Nanobody designs against a heavy metal-associated domain protein from Pigmentibacter

The target is a heavy metal-associated domain-containing protein from Pigmentibacter, and the sequence shown may be one domain of it. Domains of this family typically bind metal ions through a pair of cysteines. The binder is a nanobody, and each mutation is tried on the best design so far, the incumbent. Structures and outcomes here are all computed: better or worse reflects a predicted interface, not a measured affinity.

Target sequence: MFEKLKELFKKDSIENVSVFTLNIEGMNCNSCVNKISKELNSVRVISKYSVFLDKKLVVIEIKDENKIDEVINVINNLGYKVKLLN

Starting nanobody: QVQLVESGGGLVQAGGSLRLSCAASGFTSDYYVVHWYRQAPGKEREWVAAIYAINGSTHYADSVKGRFTISRDNAKNTVYLQMNSLKPEDTAVYYCNVLDYGGRVIGDDYWGQGTQVTVSS

Predicted starting complex, target first:
Amino acid sequence: MFEKLKELFKKDSIENVSVFTLNIEGMNCNSCVNKISKELNSVRVISKYSVFLDKKLVVIEIKDENKIDEVINVINNLGYKVKLLN
Amino acid sequence: QVQLVESGGGLVQAGGSLRLSCAASGFTSDYYVVHWYRQAPGKEREWVAAIYAINGSTHYADSVKGRFTISRDNAKNTVYLQMNSLKPEDTAVYYCNVLDYGGRVIGDDYWGQGTQVTVSS
């Protein structure tokens, strides 16, 4: 009984975070990474991210999964084409 | 130091099942995603499935949805790919890939050496 309850409480300790992998067409150099990271650092709902330049990917953890379109739009507005890799 | 060890490949008849394993060690956090990719002879490597360590969420390519299941055993730091209803089209080298997003703006990625899956008709 308590062991099952502990598992449920562990699950709940990571509530309201969602993680996405985005493919970013046009991200092909370090200056692109710097532009993208500067904008992502200003997005309040992002709790963590990393860029994988050789793969043209970004992995992004956000506090509200309904805000993923906002993140995509931020990157699109820099002139990059973004797709969810699901 | 992160290390990935893949296993579970082999030869199977169409309609059969296999379970691939990717044993991961050396991670200091749950801020990583495990991908499975596959590459058939003469074709580009294609993404198959993903599982996020932090929350256990899973995603699948359309070509495998409903037949393949990715899962993680937290106690063993092992990711599994259960492949059911296998078809000759599933024949490929399957690769385990980890994207570590927990440390730096420029993330680290890791690859296993691959495991061969052959589905005969």
């Amino acid at each position: 009984m308590f062991e099952k309850l502990k598992e449920l409480f562990k699950k709940d300790s990571i509530e309201n975070v969602s993680v996405f992998t985005l493919n970013i067409e046009g991200m092909n150099c370090n200056s692109c990474v710097n532009k993208i990271s500067k904008e992502l650092n200003s997005v309040r709902v992002i709790s963590k991210y990393s860029v994988f330049l050789d793969k043209k990917l970004v992995v992004i953890e956000i506090k509200d999964e309904n805000k993923i379109d906002e993140v995509i739009n931020v990157i699109n507005n820099l002139g990059y084409k973004v797709k969810l890799l699901n | 130091q992160v290390q990935l060890v893949e296993s579970g490949g082999g030869l199977v008849q169409a309609g059969g099942s296999l379970r691939l394993s990717c044993a991961a060690s050396g991670f200091t956090s749950d801020y990583y995603v495990v991908h499975w990719y596959r590459q058939a002879p003469g074709k580009e490597r294609e993404w198959v499935a993903a599982i996020y360590a932090i929350n256990g969420s899973t995603h699948y390519a359309d070509s495998v949805k409903g037949r393949f299941t990715i899962s993680r055993d937290n106690a063993k730091n092992t990711v599994y790919l259960q492949m059911n209803s296998l078809k000759p089209e599933d024949t490929a080298v399957y690769y385990c890939n980890v994207l570590d997003y927990g440390g730096r703006v420029i993330g680290d990625d890791y690859w296993g050496q691959g495991t061969q899956v052959t589905v005969s008709s």

Residues are numbered sequentially along each chain, not by an antibody scheme. The site on the target is made mainly of strand residues, Ser18 to Thr21, Ser47 to Phe52 and Leu57 to Glu61, with Val33, Ser37, Leu53 and Lys55 from helices and Val17, Asn30 and Asn86 from loops. It mixes greasy patches with charges: Lys48, Lys55 and Glu61.

In the starting model, the binder's CDR3 covers most of this surface. Its Leu99 and Tyr101 lie over hydrophobic target residues, Val105 and Gly107 pair through their backbones with the target's Val51, and Asp109 forms a salt bridge with the target's Lys55, though it also sits near the like-charged Asp54. From CDR2, Tyr52 reaches the target's Val19, Phe20 and Thr21, Asn55 hydrogen-bonds to the backbone of Val17, and His59 meets Asn86. From CDR1, Tyr31 rests on Lys48.

Design 1 is Y52G/I54M, a pair of mutations in CDR2 of the starting nanobody. What Y52G/I54M produces, where the target is concerned, is predicted to be weaker binding, so the start remains the incumbent. Tyr52 sits against the target's Val19 and Phe20 and hydrogen-bonds to Thr21, including its backbone; Gly52 has no lasting contact. Residue 54 only grazes the target either way, and the pose shifts. Losing the Tyr side chain is a likely cause, but the pair doesn't separate the two mutations.

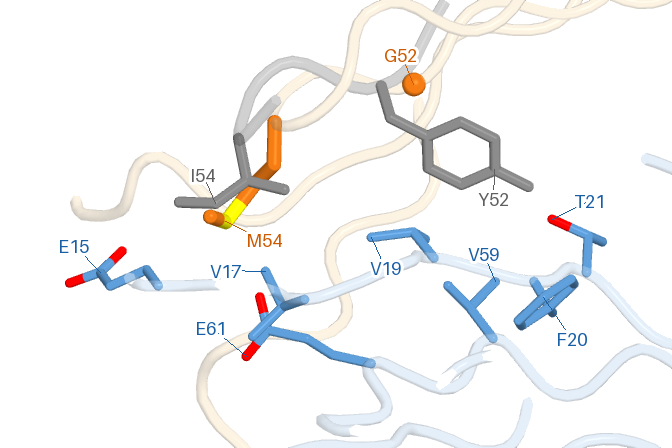
Close-up of Y52G/I54M with the old side chains in gray, the new ones in orange and target residues Val17, Val19, Phe20, Thr21 and Glu61 among those in blue. Throughout, dashed lines are the polar contacts of just the one model drawn; the text goes by what most predictions agree on, which may be fewer bonds.

Design 2 is Y52M, at the same CDR2 position. In the Y52M variant, the predicted interaction with the target is preserved, and the start stays the incumbent. Met52 still rests on the target's Val19 but gives up Phe20 and the hydrogen bonds to Thr21. Elsewhere, the binder's Tyr101 gains Glu61 and Ile106 gains Val33, while Leu99 loses Lys55. A flexible, greasy side chain probably suits Val19 well enough, with the new contacts perhaps offsetting the lost ones.

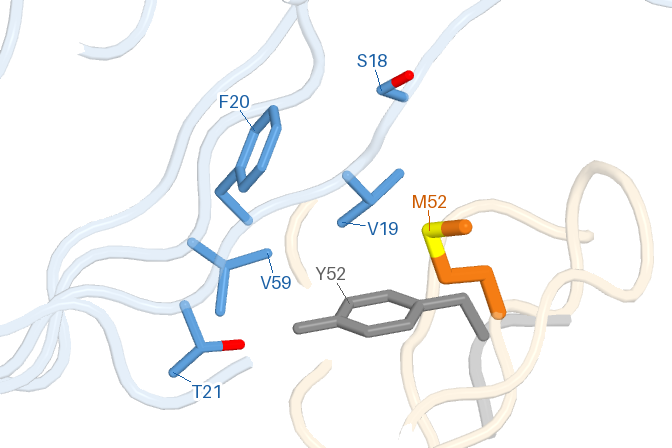
Close-up of Y52M beside target residues Ser18, Val19, Phe20, Thr21 and Val59.

Design 3 is Y101K/D108G, both in CDR3. Mutant Y101K/D108G; the target binding is predicted to be strongly diminished, and the start is kept. Tyr101 lies against the target's Val19, Lys48 and Val59, and its backbone hydrogen-bonds to Ser50, whereas Asp108 merely brushes Phe52. With both mutations, the model no longer places the binder reliably, so there are no new contacts to read. The loss of the aromatic ring at 101 is a plausible reason, though the D108G change is not ruled out.

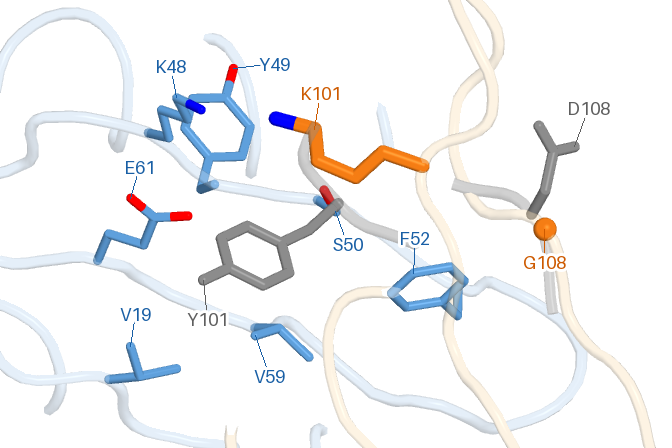
Close-up of Y101K/D108G with target residues Val19, Lys48, Ser50, Phe52, Val59 and Glu61 among those drawn.

Design 4 is R104G/I106Y, again in CDR3. Binding of the binder after R104G/I106Y is predicted to be better than that of the incumbent, so both mutations are carried forward. Position 104 touches the target through its backbone, which hydrogen-bonds to Ser50 with either residue. Ile106 has only light contact with Val33 and Val51; Tyr106 settles on Val33 and hydrogen-bonds to Asn30. Contacts from Val105 to Tyr49 and from Trp111 to Lys55 are lost. Tyr106, both greasy and polar, probably helps, but the R104G share is unknown.

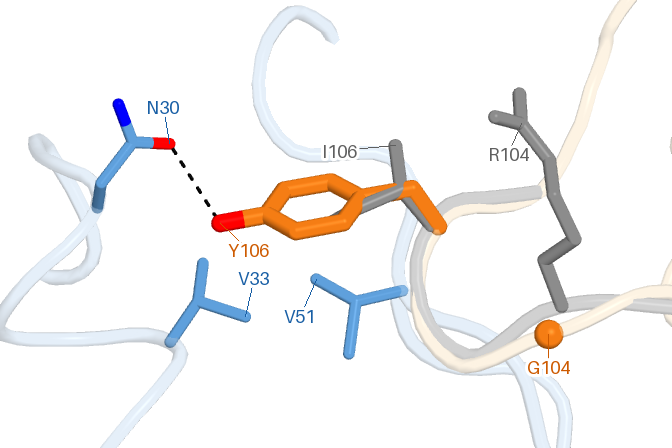
Close-up of R104G/I106Y beside target residues Asn30, Val33 and Val51.

Design 5 is Y101N, which returns to the centre of CDR3. What Y101N produces, where the target is concerned, is predicted to be much weaker binding, and the incumbent stands. In the incumbent, Tyr101 covers the target's Val19, Lys48, Ser50, Phe52 and Val59 and keeps its backbone hydrogen bond to Ser50. With Asn101, the predicted placement becomes unreliable. Asn is uncharged but small and polar, so the likely loss is the broad aromatic surface that Tyr lays over these residues.

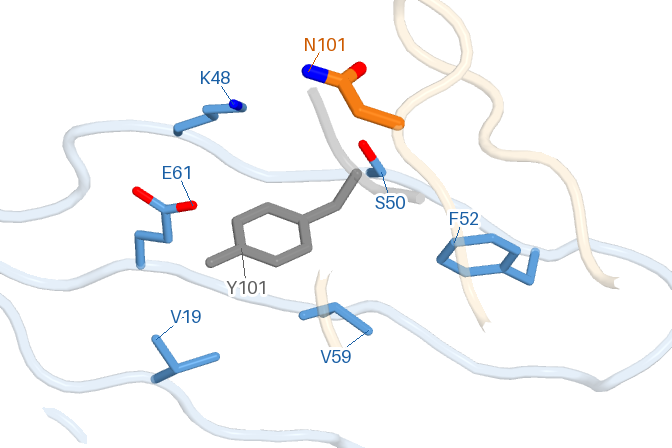
Close-up of Y101N beside target residues Val19, Lys48, Ser50, Phe52, Val59 and Glu61.

Design 6 is V105T, a similar-sized swap in CDR3. In the V105T variant, the predicted interaction with the target is preserved, and Val105 stays in the incumbent. Either residue pairs through its backbone with the backbone of the target's Val51. Since that pairing doesn't depend on the side chain, exchanging a methyl group for a hydroxyl probably costs little here.

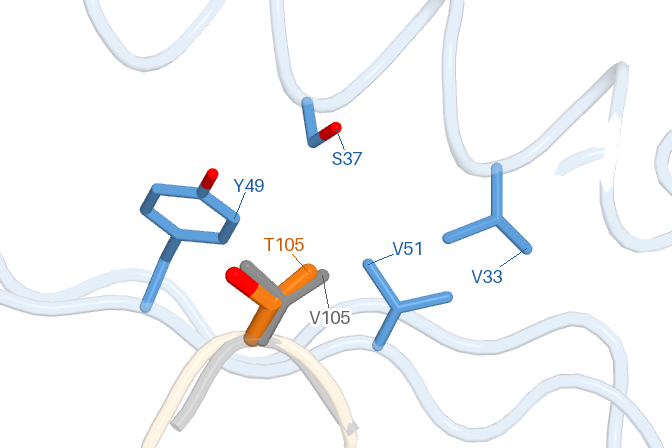
Close-up of V105T beside target residues Val33, Ser37, Tyr49 and Val51.

Design 7 is Y31R, in CDR1. Mutant Y31R; the target binding is predicted to be enhanced, and Arg31 joins the incumbent. Tyr31 rests on the target's Lys48. Arg31 keeps that contact and adds a salt bridge with Glu61. Tyr101 also gains contact and a hydrogen bond with Glu61, and the backbone of Gly103 now hydrogen-bonds to Lys48. The attraction between positive Arg and negative Glu is the likeliest reason, and it seems to outweigh the nearness of the like-charged Lys48.

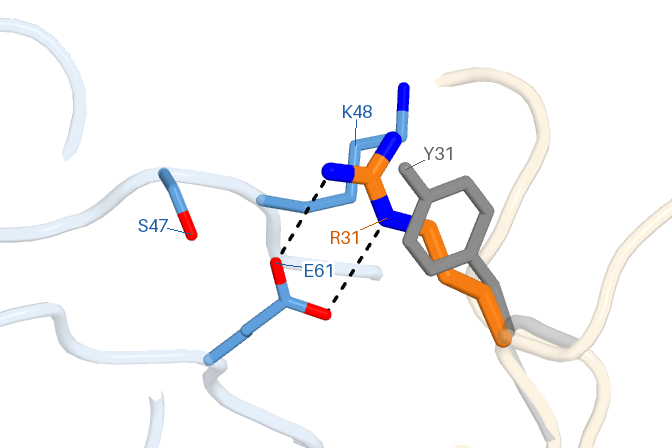
Close-up of Y31R beside target residues Ser47, Lys48 and Glu61.

Design 8 is H59L/G107L, one mutation in CDR2 and one in CDR3. Binding of the binder after H59L/G107L is predicted to be far worse than that of the incumbent, which is retained. His59 sits against the target's Asn86, and Gly107 pairs backbone to backbone with Val51. The modelled placement is lost with the double change. A bulky side chain in place of Gly107 may crowd the strand pairing, but H59L could contribute too.

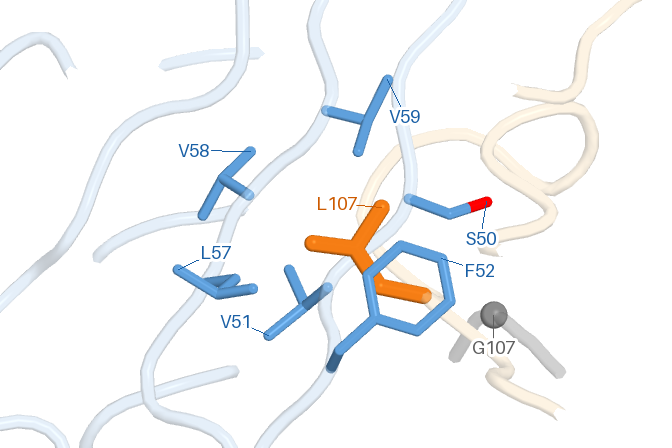
Close-up of G107L, laid onto the earlier design's pose, beside target residues Ser50, Val51, Phe52, Leu57, Val58 and Val59.

Design 9 is R31Q/G107M, in CDR1 and CDR3. What R31Q/G107M produces, where the target is concerned, is predicted to be much weaker binding, and the incumbent is unchanged. Arg31 holds the salt bridge with the target's Glu61, which a neutral Gln cannot form, and Gly107 pairs with the backbone of Val51. No dependable pose remains. Lost charge at 31 and added bulk at 107 are both reasonable suspects, and this design can't tell them apart.

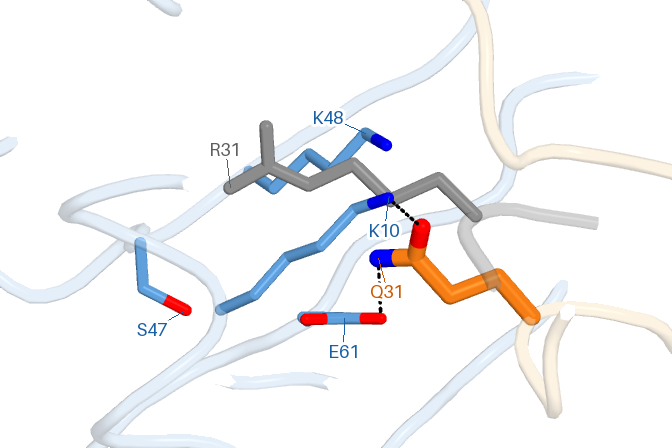
Close-up of R31Q beside target residues Lys10, Ser47, Lys48 and Glu61.

Design 10 is A53L, in CDR2. In the A53L variant, the predicted interaction with the target is strengthened, and Leu53 is carried forward. Neither Ala53 nor Leu53 has a lasting contact with the target, so the contacts don't explain the gain. Any benefit would have to be indirect, and the model doesn't show how.

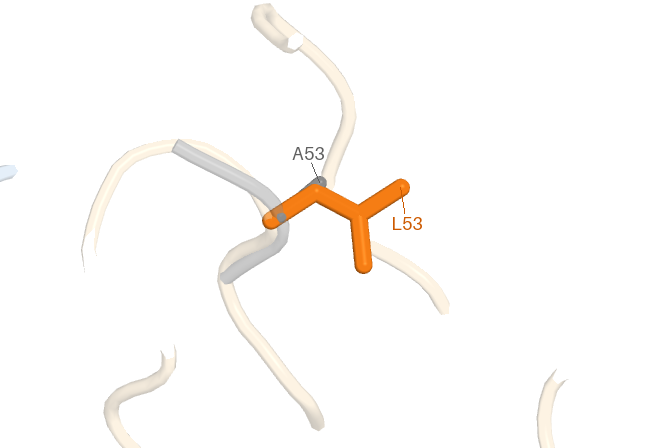
Close-up of A53L, with no target residue close enough to be drawn.

Design 11 is L99K, at the start of CDR3. Mutant L99K; the target binding is predicted to be strongly diminished, so Leu99 stays. Leu99 rests on the target's Phe52 and on Lys55. With Lys99, the binder is no longer placed with any certainty. The swap puts a positive charge where a greasy side chain meets Phe52, and close to another positive charge on Lys55, which is the probable cost.

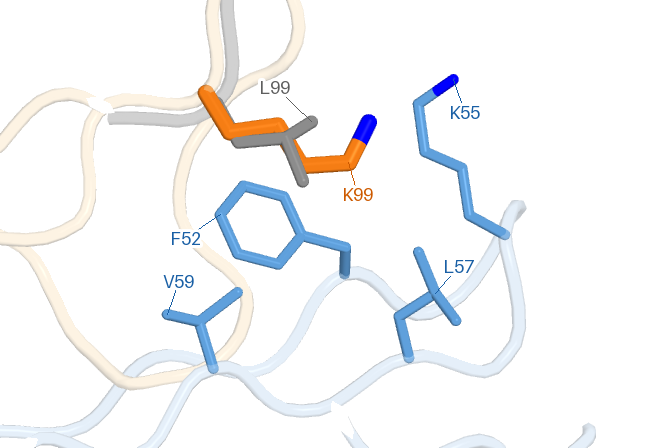
Close-up of L99K, laid onto the earlier design's pose, beside target residues Phe52, Lys55, Leu57 and Val59.

Design 12 is Y101R, in mid-CDR3. Binding of the binder after Y101R is predicted to be far worse than that of the incumbent, which keeps Tyr101. By now Tyr101 touches the target's Val19, Lys48, Phe52, Val59 and Glu61, with hydrogen bonds to Glu61 and, through its backbone, to Ser50. Arg101 leaves no trustworthy pose. Arg is long and could in principle pair with Glu61, so the missing aromatic ring again looks like the most likely reason.

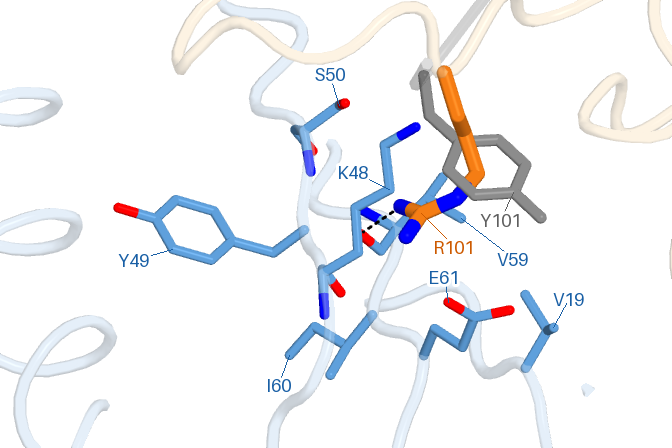
Close-up of Y101R with target residues Val19, Lys48, Ser50, Val59 and Glu61 among those drawn.

Design 13 is D108W, late in CDR3. What D108W produces, where the target is concerned, is predicted to be essentially unaltered binding, and Asp108 is kept. Both Asp108 and Trp108 make only slight contact with the target's Phe52. Even a large aromatic residue finds no firmer hold here, which suggests that the position lies at the margin of the interface.

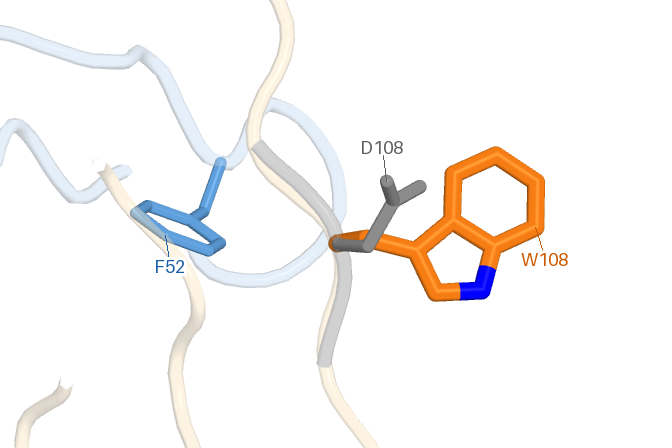
Close-up of D108W beside target residue Phe52.

Design 14 is G102A, in CDR3. In the G102A variant, the predicted interaction with the target is greatly weakened, and Gly102 remains. Gly102 itself makes only faint contact with the target's Lys48 and Ser50, yet with Ala102 the pose is no longer reliable. The contacts don't account for so large a drop. The added methyl group may simply lack room, but that is a guess.

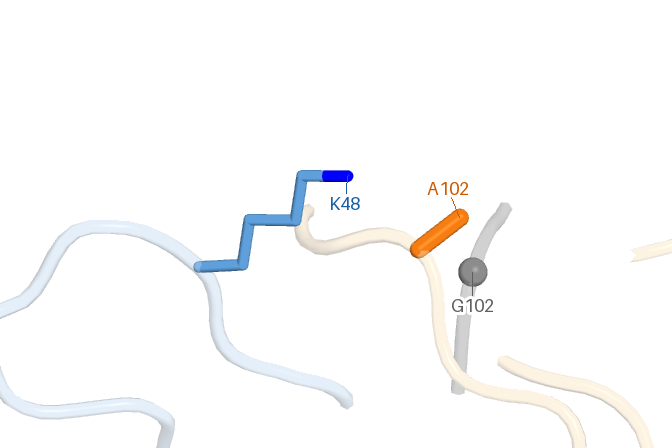
Close-up of G102A beside target residue Lys48.

Design 15 is H59D/G104K, in CDR2 and CDR3. Mutant H59D/G104K; the target binding is predicted to be diminished, and the incumbent holds. His59 rests on the target's Asn86, while Asp59 only skims Leu85 and Asn86. Position 104 keeps its backbone hydrogen bond to Ser50. Trp47 picks up Asn86 and Tyr52 picks up Phe20 and the backbone of Thr21, but Tyr52 loses Asn86 and Val105 loses Ser37. The weaker hold at 59 may matter, though Lys104 can't be cleared.

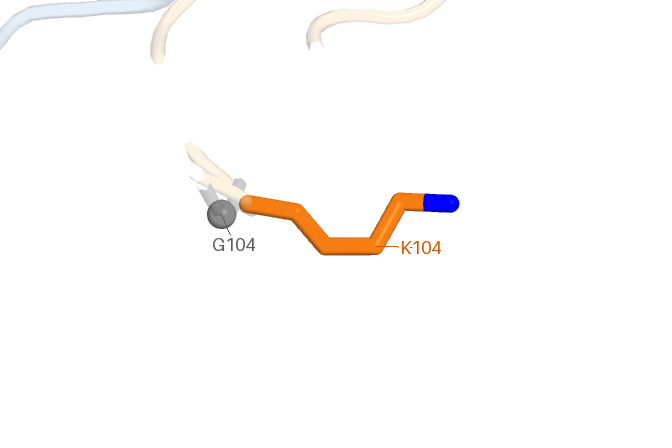
Close-up of G104K, with no target residue close enough to be drawn.

Design 16 is I54M, in CDR2. Binding of the binder after I54M is predicted to be on par with that of the incumbent, and Ile54 is retained. Ile54 sits on the target's Val17; Met54 moves to Val19 and Glu61, while Val105 loses Ser37. Both side chains are greasy and of similar size, so one set of contacts probably makes up for the other.

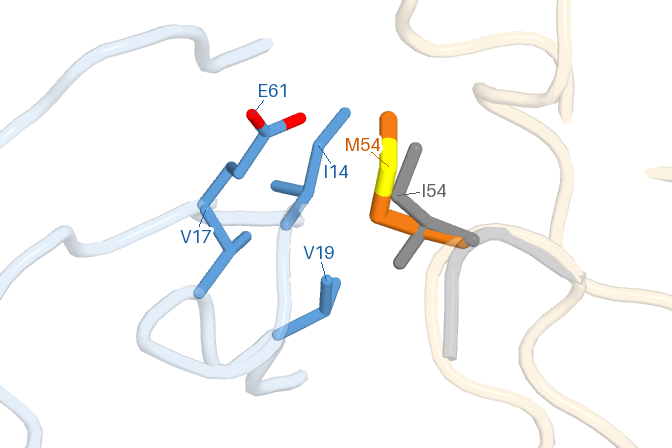
Close-up of I54M beside target residues Ile14, Val17, Val19 and Glu61.

Design 17 is G107S, in CDR3. What G107S produces, where the target is concerned, is predicted to be weaker binding, and Gly107 stays. Ser107 keeps the backbone pairing with the target's Val51 and even adds contact with Phe52 and a hydrogen bond to Ser50. Trp47 gains Asn86, Tyr106 exchanges its bond to Asn30 for ones to that residue's backbone and to Asn34, and Val105 loses Ser37. The contact changes don't explain the decline, although even a small side chain may strain this tight spot.

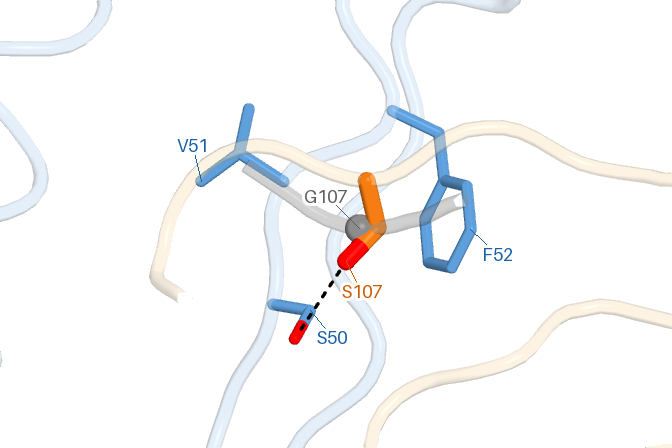
Close-up of G107S beside target residues Ser50, Val51 and Phe52.

The best design overall is therefore the incumbent that carries Y31R, A53L, R104G and I106Y, and it is predicted to be far better than the start.

Final nanobody: QVQLVESGGGLVQAGGSLRLSCAASGFTSDRYVVHWYRQAPGKEREWVAAIYLINGSTHYADSVKGRFTISRDNAKNTVYLQMNSLKPEDTAVYYCNVLDYGGGVYGDDYWGQGTQVTVSS

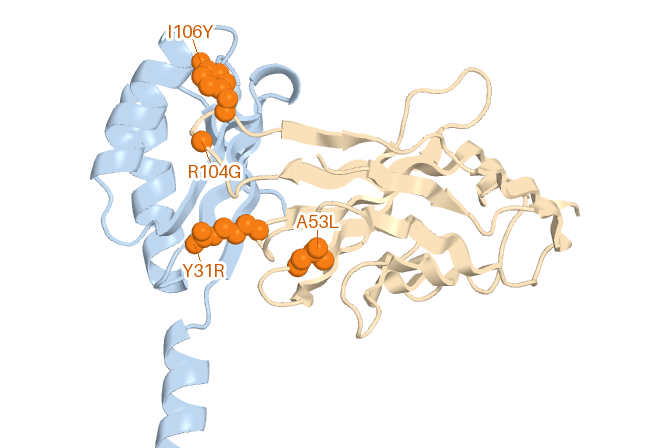
The whole final complex, with the target in pale blue, the binder in pale orange and the side chains that differ from the start as orange spheres.

What this target wants from a binder, as far as the predictions go, is a CDR3 that lies along its strands with an aromatic residue at the centre. Position 101 favors Tyr, which covers Val19, Lys48, Phe52 and Val59 and bonds to Glu61; Asn and Arg each fail there alone, and Lys fails alongside D108G. Position 99 favors a greasy side chain against Phe52, and a positive charge so near Lys55 is best avoided. Asp109, never varied, supplies the opposite charge that Lys55 can use.

Glycine is favored at 102 and 107. Ala at 102 is heavily penalized, Ser at 107 is worse by itself, and Leu and Met at 107 are far worse, though only in company with other mutations. Position 105 accepts Val or Thr, since its backbone does the pairing with Val51. Tyr106 offers both a greasy face for Val33 and a polar group for Asn30, but its gain arrives together with Gly104, so the credit is shared.

Around the edge, Arg31 is favored for its charge pairing with Glu61. Position 52 takes Tyr or Met, while Gly looks poor there, if only in a paired test. Position 54 takes Ile or Met. His59 is worth keeping against Asn86, although its replacements are tested only in pairs. Leu53 helps for reasons the contacts don't show, and position 108 gains nothing from a large aromatic residue.